# Reshaping a nanobody against spiro-conjugate synthase

The surface this nanobody covers on spiro-conjugate synthase, from Streptomyces rugosporus, combines strands of hydrophobic and polar residues, a short helix and several loops. Every structure and outcome here is a model prediction, and experiments might show different effects on binding.

Target sequence: MTTPQIDERAMEAGAAALQETIVDPGPLDVTALAVAAALAAGLHSAADDPAAALDKCIVLDELTEFAEKLVVHDRPGGIGTTVEYVEVYEDASGVRLGTATGNAVVLKMEPHMWQFHQSVSELADGSFEAVGVIDCTAMLRRMTQVLRVTGRSGRYAGKSGFMTLAISDPNQRPPHYSVQVVLC

Starting nanobody: EVQLVESGGGLVQPGRSLTLSCAASGFTLRTYIMGWYRQAPGKQRELVAAILGSLTTYADSVKGRFTISRDNAKNSIYLQMNSLRPEDTALYYCAADFPVYSSDTVYWGQGTQVTVSS

Predicted starting complex, target first:
Amino acid sequence: MTTPQIDERAMEAGAAALQETIVDPGPLDVTALAVAAALAAGLHSAADDPAAALDKCIVLDELTEFAEKLVVHDRPGGIGTTVEYVEVYEDASGVRLGTATGNAVVLKMEPHMWQFHQSVSELADGSFEAVGVIDCTAMLRRMTQVLRVTGRSGRYAGKSGFMTLAISDPNQRPPHYSVQVVLC
Amino acid sequence: EVQLVESGGGLVQPGRSLTLSCAASGFTLRTYIMGWYRQAPGKQRELVAAILGSLTTYADSVKGRFTISRDNAKNSIYLQMNSLRPEDTALYYCAADFPVYSSDTVYWGQGTQVTVSS
Repeated sequence: MTTPQIDERAMEAGAAALQETIVDPGPLDVTALAVAAALAAGLHSAADDPAAALDKCIVLDELTEFAEKLVVHDRPGGIGTTVEYVEVYEDASGVRLGTATGNAVVLKMEPHMWQFHQSVSELADGSFEAVGVIDCTAMLRRMTQVLRVTGRSGRYAGKSGFMTLAISDPNQRPPHYSVQVVLC
Repeated sequence: EVQLVESGGGLVQPGRSLTLSCAASGFTLRTYIMGWYRQAPGKQRELVAAILGSLTTYADSVKGRFTISRDNAKNSIYLQMNSLRPEDTALYYCAADFPVYSSDTVYWGQGTQVTVSS
């Protein structure tokens, strides 16, 4: 668990960093993401003391995710194409931590390709569900995507927050994704 | 049978232009991320340009000089390379990858050589 250094602007930055992550995906600010997740979960004091809010959240950081199995059901024109997948989580050392099983549907192709995703992640200490729209075209440009996360079991039960995804090396195939998960 | 066939490489002088083509068969390329990659001797393969739908992305080293395009009717993509430099010398590959996913859907061509020398 990491404890980022407190910036007195972090209270206002929580909402800005969430918008920044969605709209302007510059460097990921885990403290601001944790404040946003805590506020969304009803922990209203999070805006007053971001460091204390972060200490009460579960943070999974420095994760890598990549597809182990993928089935694509193409449709002409792209829209309505569905996908079923199994992805693997690894830590920074390449040790397998768990899996994500999910599906997606292509919602639009132009000007950006959007996919709606649902998945369940199973780790040794519990499970959580992730849901949201991924702008696949923006991900090609290395923009971080954010999904809503809800804890299902174990350590994560009763908590909610966000998952971030970004391509870690644009030259790698298959793609590997840098992942952070914050649940509060 | 899935195939990606590159063509259009050759020897050109610095400052000149060249157009690479990649024809796809066995799949409809419009739903895939289509890309050009290059590998110079002794270096790792790097992304040059990619296209998904109507949006494009470029490596910083080629922005403003190279243009990727797609012709859905011909099931093909192109790379227009202008103002070529010696450092653009490489084997250029076409690739197709389903967005946001896996090695099971990644297809590669055999490559076409571009050599830029004075």

Numbering is sequential along each chain and follows no antibody scheme. Each step alters the parent sequence, the best design so far, mostly in its binding loops, CDR1 to CDR3. Substituted residues belong to the binder, and the partners they touch belong to the target.

## 1. Tyr32 to Glu, Val100 to Leu

Tyr32 in CDR1 grazes Asp74. Val100 in CDR3 rests against Ile134, Cys136 and Met139, its backbone hydrogen-bonded to Tyr177.

The pair scores below the starting design and is dropped. No reliable pose emerges, so repulsion from Asp74 and crowding around the leucine are only guesses.

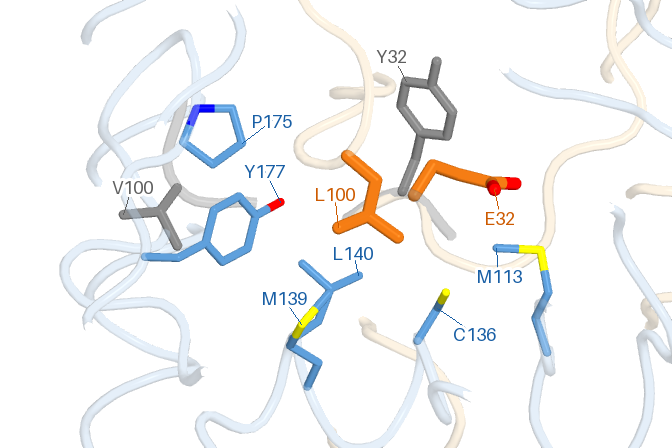
Val100 to Leu and Tyr32 to Glu, with the old binder overlaid on the new pose, old side chains gray, new ones orange, and target residues including Cys136 and Tyr177 blue. In every panel, a dashed line is a polar contact in that particular model; the description keeps to bonds found in a majority of the models.

## 2. Thr31 to Val

Thr31 in CDR1 touches Gly78 in a target loop. Replacing its hydroxyl with a methyl leaves the modelled interaction about level, so threonine stays. Valine adds Met109 and Met113, but binder Asp97 loses its salt bridge to Arg173, perhaps cancelling the gain.

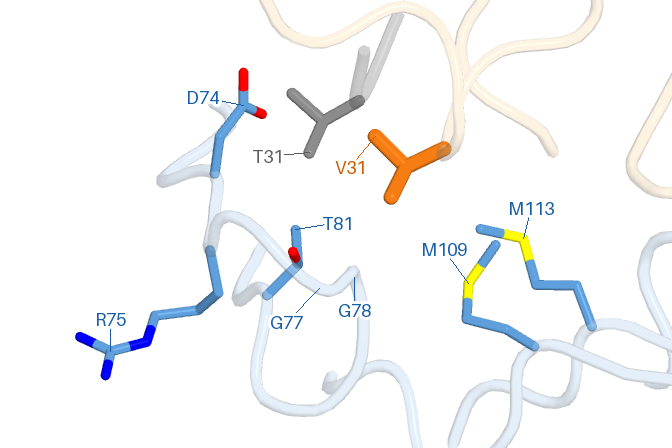
Thr31 to Val beside target Gly78, Met109 and Met113.

## 3. Ser54 to Asp, Val100 to Phe

Ser54 in CDR2 hydrogen-bonds to Glu110, while Val100 meets Ile134, Cys136 and Met139. The variant roughly ties with the parent sequence and is set aside. Its pose is too uncertain to explain why.

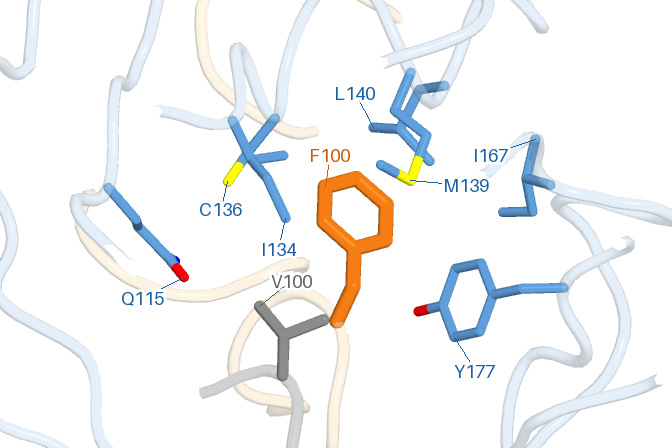
Val100 to Phe near target Ile134, Cys136 and Met139.

## 4. Thr57 to Leu, Tyr101 to Phe

Thr57 in CDR2 touches Leu140 on the helix. Tyr101 in CDR3 lies against Leu70, Val83, Tyr85 and Glu87 and hydrogen-bonds to His117.

The modelled interaction gets stronger, and both substitutions are kept. Leu57 adds Ile22 and Arg141, while Phe101 sits among Tyr85, Glu87, His117 and Ile134. Better nonpolar packing may be responsible, though neither change can be credited separately.

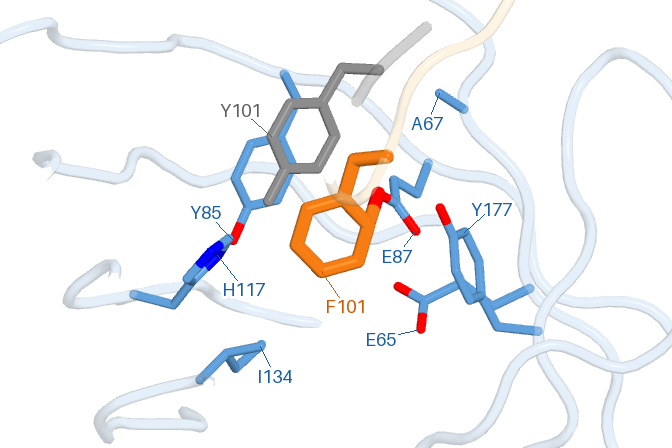
Tyr101 to Phe among target Tyr85, Glu87, His117 and Ile134.

## 5. Thr31 to Val

In the new parent sequence, Thr31 touches Gly78 and Met109. Valine scores about the same and is not adopted. It meets the same partners, suggesting that the hydroxyl matters little here.

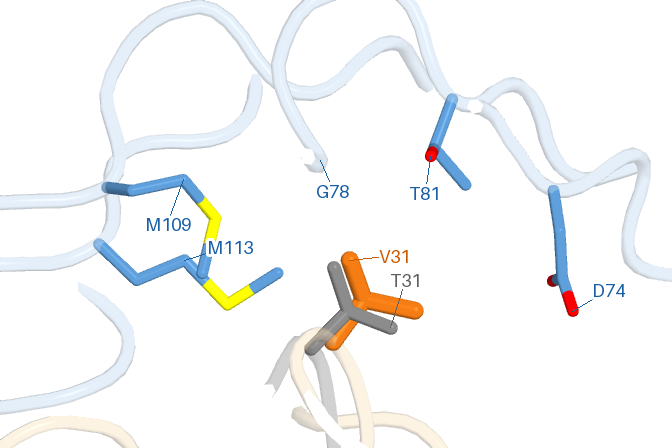
Thr31 to Val next to target Gly78 and Met109.

## 6. Leu55 to Phe, Ser102 to Gln

Leu55 in CDR2 leans on helix residues Thr137, Leu140 and Arg141, and Ser102 in CDR3 touches Pro175.

This pair scores above the parent sequence and is carried forward. Both positions keep their partners, and Gln102 adds a backbone-to-backbone hydrogen bond with Ala67. That bond, the broader ring against the helix, or both could explain the gain.

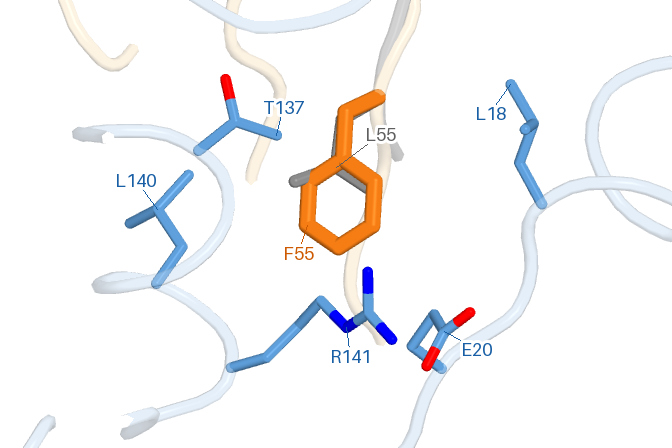
Leu55 to Phe against target Thr137, Leu140 and Arg141.

## 7. Pro99 to Val, Phe101 to Tyr

Pro99 in CDR3 contacts Met113 and Cys136, while Phe101 sits by Tyr85, Glu87, His117 and Ile134.

The modelled interaction gets weaker, so neither is kept. Val99 retains proline's partners, but the binder shifts and Tyr101 moves toward Ala67 and Leu70, hydrogen-bonding to Glu87. The displaced ring or the loss of proline's rigidity may be the cost.

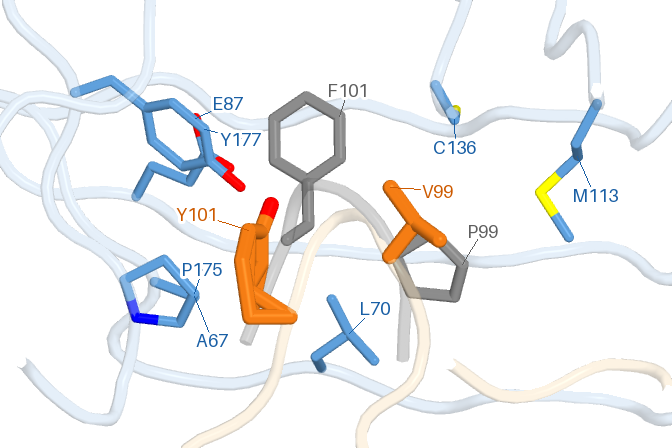
Pro99 to Val and Phe101 to Tyr with target Leu70, Glu87 and Met113.

## 8. Val100 to Phe, Phe101 to Tyr

Val100 touches Cys136 and Met139, Phe101 touches Tyr85, Glu87 and His117, and both meet Ile134.

Scoring below the parent sequence, the pair is discarded. Phe100 reaches Ile167, Tyr101 again moves to Ala67 and Leu70, and neither retains Ile134. The adjacent rings may fit only by shifting the binder.

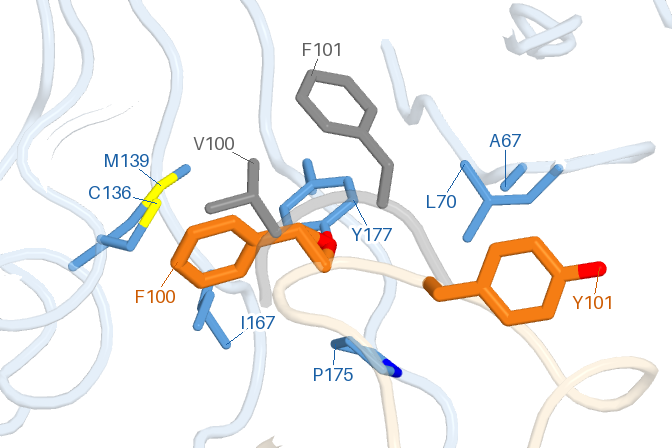
Val100 to Phe and Phe101 to Tyr with target Leu70, Met139 and Ile167.

## 9. Gly53 to Asn

Gly53 in CDR2 only brushes Glu110. With asparagine, the modelled interaction gets weaker, and glycine stays.

Asn53 contacts Glu110 and hydrogen-bonds to the Met109 backbone, but binder Arg30, Thr31 and Leu52 lose Gly77, Gly78 and Leu140, respectively. Making room for a side chain apparently costs more than it brings.

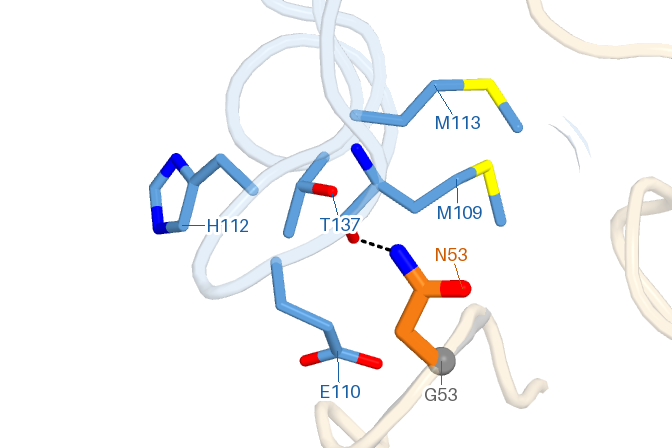
Gly53 to Asn beside target Met109 and Glu110.

## 10. Ser103 to Pro

Ser103 in CDR3 touches Ala67 on a target strand. Proline scores above it and joins the parent sequence.

The pose shifts, laying Pro103 along Ala67, Glu68, Lys69 and Leu70, and binder Tyr32 gains a hydrogen bond to Asp74. Proline restricts the backbone and may hold the loop in a shape that suits this strand.

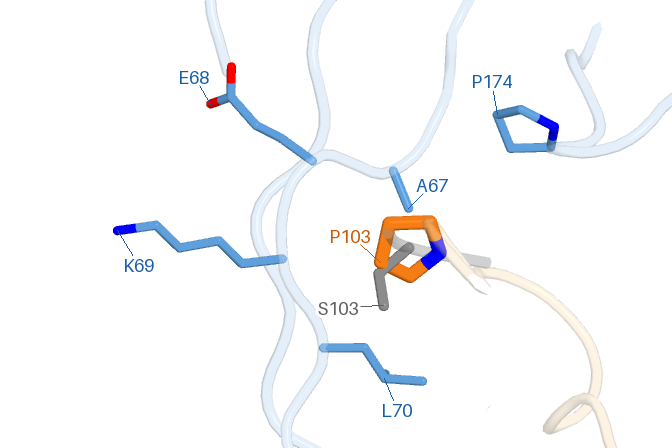
Ser103 to Pro along target Ala67 through Leu70.

## 11. Pro99 to Leu, Val100 to Leu

Pro99 touches Met113, and Val100 touches Cys136 and Met139. Their backbones hydrogen-bond to Gln115 and Tyr177, respectively.

The modelled interaction gets much weaker, and both substitutions are rejected. In a shifted pose, Leu99 meets Cys136 and Leu100 meets Tyr177, with those hydrogen bonds gone. The larger side chains probably unseat the loop.

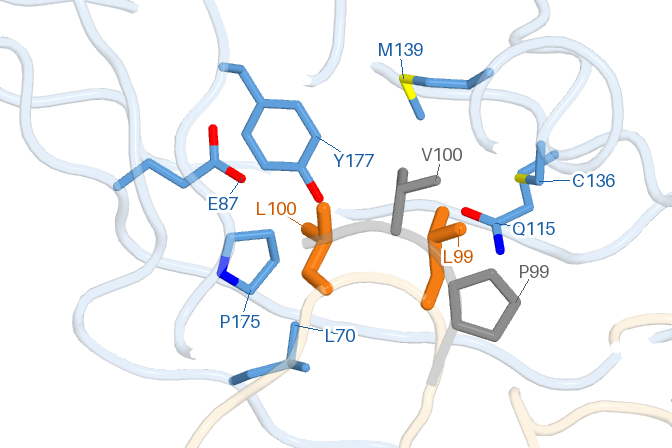
Pro99 to Leu and Val100 to Leu near target Gln115, Cys136 and Tyr177.

## 12. Phe98 to Trp, Phe101 to Gln

Phe98 in CDR3 covers Leu70, Val72, Thr81 and Val83. Phe101 contacts Tyr85, Glu87, His117, Ile134 and Tyr177.

The result scores below the parent sequence and is dropped. Trp98 extends to Val106, Met113 and Gln115, while Gln101 keeps Tyr85 and hydrogen-bonds to His117. The binder shifts, possibly to accommodate tryptophan, but the effects cannot be separated.

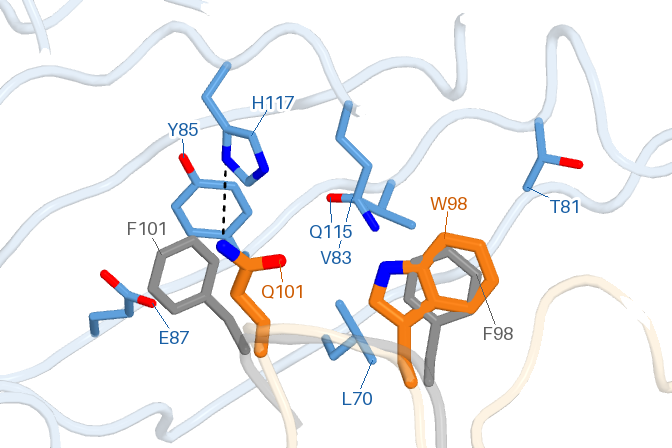
Phe98 to Trp and Phe101 to Gln with target Val83, Tyr85 and His117.

## 13. Ala50 to Ser, Pro103 to Tyr

Ala50 in CDR2 has no lasting target contact, while Pro103 lines the strand from Ala67 to Leu70.

This variant scores far below the parent sequence, which stands. Ser50 still lacks a partner, Tyr103 misses Leu70, and binder Tyr37 loses Arg173 as the pose moves. Losing proline's constraint is a plausible cause, although serine could also disturb the nanobody internally.

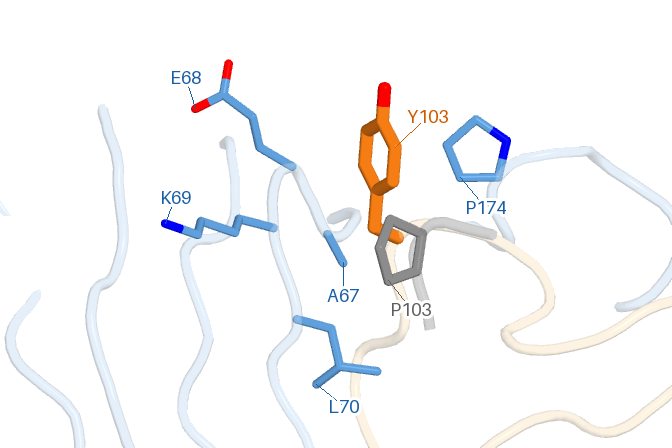
Pro103 to Tyr beside target Ala67, Glu68 and Lys69.

## 14. Phe101 to Ser

Phe101 is surrounded by Tyr85, Glu87, His117, Ile134 and Tyr177. With serine, the modelled interaction is essentially unchanged, and phenylalanine stays.

Ser101 trades the ring's packing for a hydrogen bond to Glu87. That bond may compensate, or the ring may contribute less than its contacts suggest.

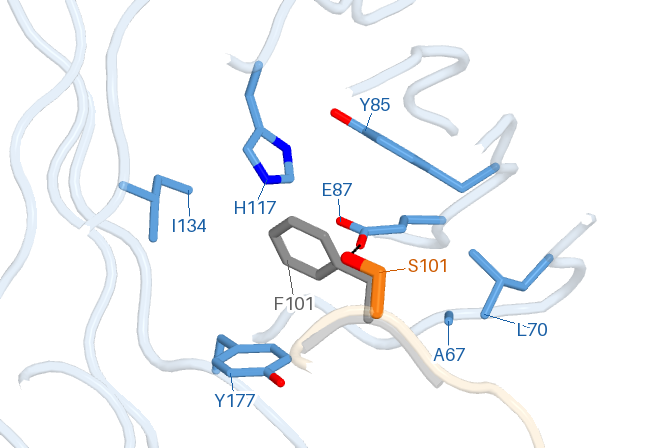
Phe101 to Ser among target Tyr85, Glu87 and His117.

## 15. Phe55 to Leu, Gln102 to Val

Phe55 now rests on Ile22, Leu140 and Arg141, and Gln102 on Pro175. The pair scores below the parent sequence and is not kept.

Leu55 exchanges Ile22 for Glu20 and Thr137, and Val102 adds Leu70. The penalty may come from the shifted pose, in which binder Leu57 loses Pro170 and binder Tyr58 loses Gln19.

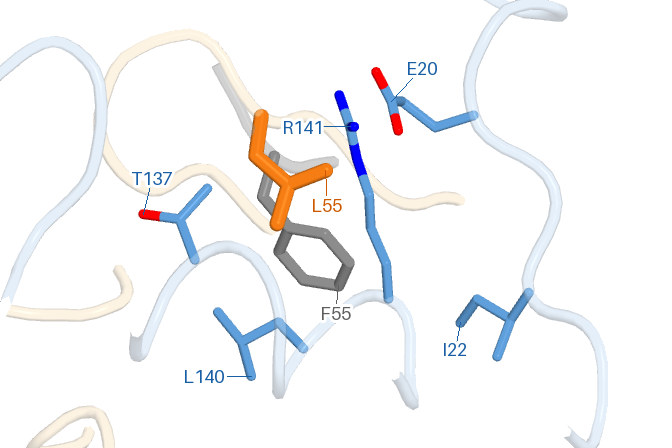
Phe55 to Leu near target Ile22, Leu140 and Arg141.

## 16. Arg30 to Leu, Tyr58 to His

Arg30 in CDR1 touches Met109, and Tyr58 in CDR2 touches Gln19. The modelled interaction gets weaker, so the parent sequence stays.

Leu30 adds Gly77, but His58 hardly reaches Gln19, and the pose shifts so that binder Tyr32 loses Asp74. These losses may outweigh the added contact.

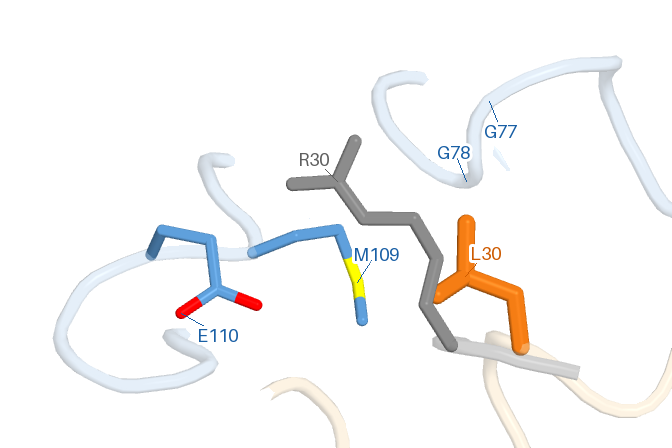
Arg30 to Leu beside target Gly77 and Met109.

## What this target wants from a binder

The best design comes from step 10 and carries Leu55 to Phe, Thr57 to Leu, Tyr101 to Phe, Ser102 to Gln and Ser103 to Pro. It scores far above the start, with moderate confidence in its predicted interface.

Final nanobody: EVQLVESGGGLVQPGRSLTLSCAASGFTLRTYIMGWYRQAPGKQRELVAAILGSFTLYADSVKGRFTISRDNAKNSIYLQMNSLRPEDTALYYCAADFPVFQPDTVYWGQGTQVTVSS

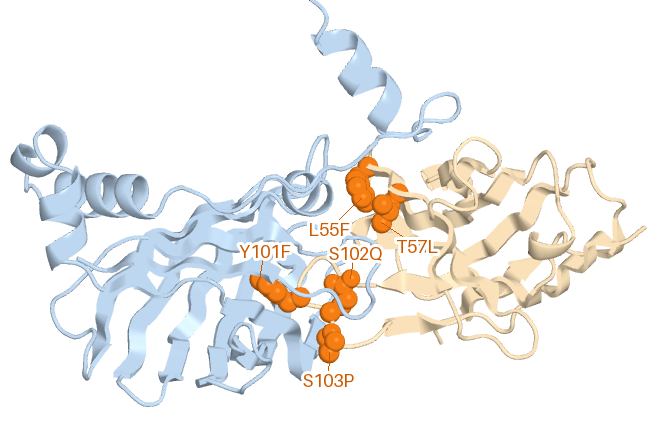
The final complex, with the target pale blue, the binder pale orange and side chains that differ from the start as orange spheres.

The predictions favor a CDR3 fitted closely to the target's strands. Binder Phe98 covers the hydrophobic patch around Val72 and Val83, while compact Pro99 and Val100 make backbone hydrogen bonds to Gln115 and Tyr177. Proline at binder position 103 is the only substitution shown to help by itself. Position 101 is more permissive, accepting phenylalanine or serine about equally.

In CDR2, the predictions favor hydrophobic Phe55 against the helix and Leu57, which ends up by Pro170 and Asn171, though each arrived with another substitution. Polar links complete the interface, including binder Tyr32 to Asp74, and binder Tyr37 and Asp97 to Arg173.

They argue against asparagine at binder position 53 and, less directly, against extra bulk at 98 to 100, where no paired substitution improves the design. A side chain that gains contacts can still weaken the modelled interaction, so each local gain needs weighing against what the rest of the binder loses.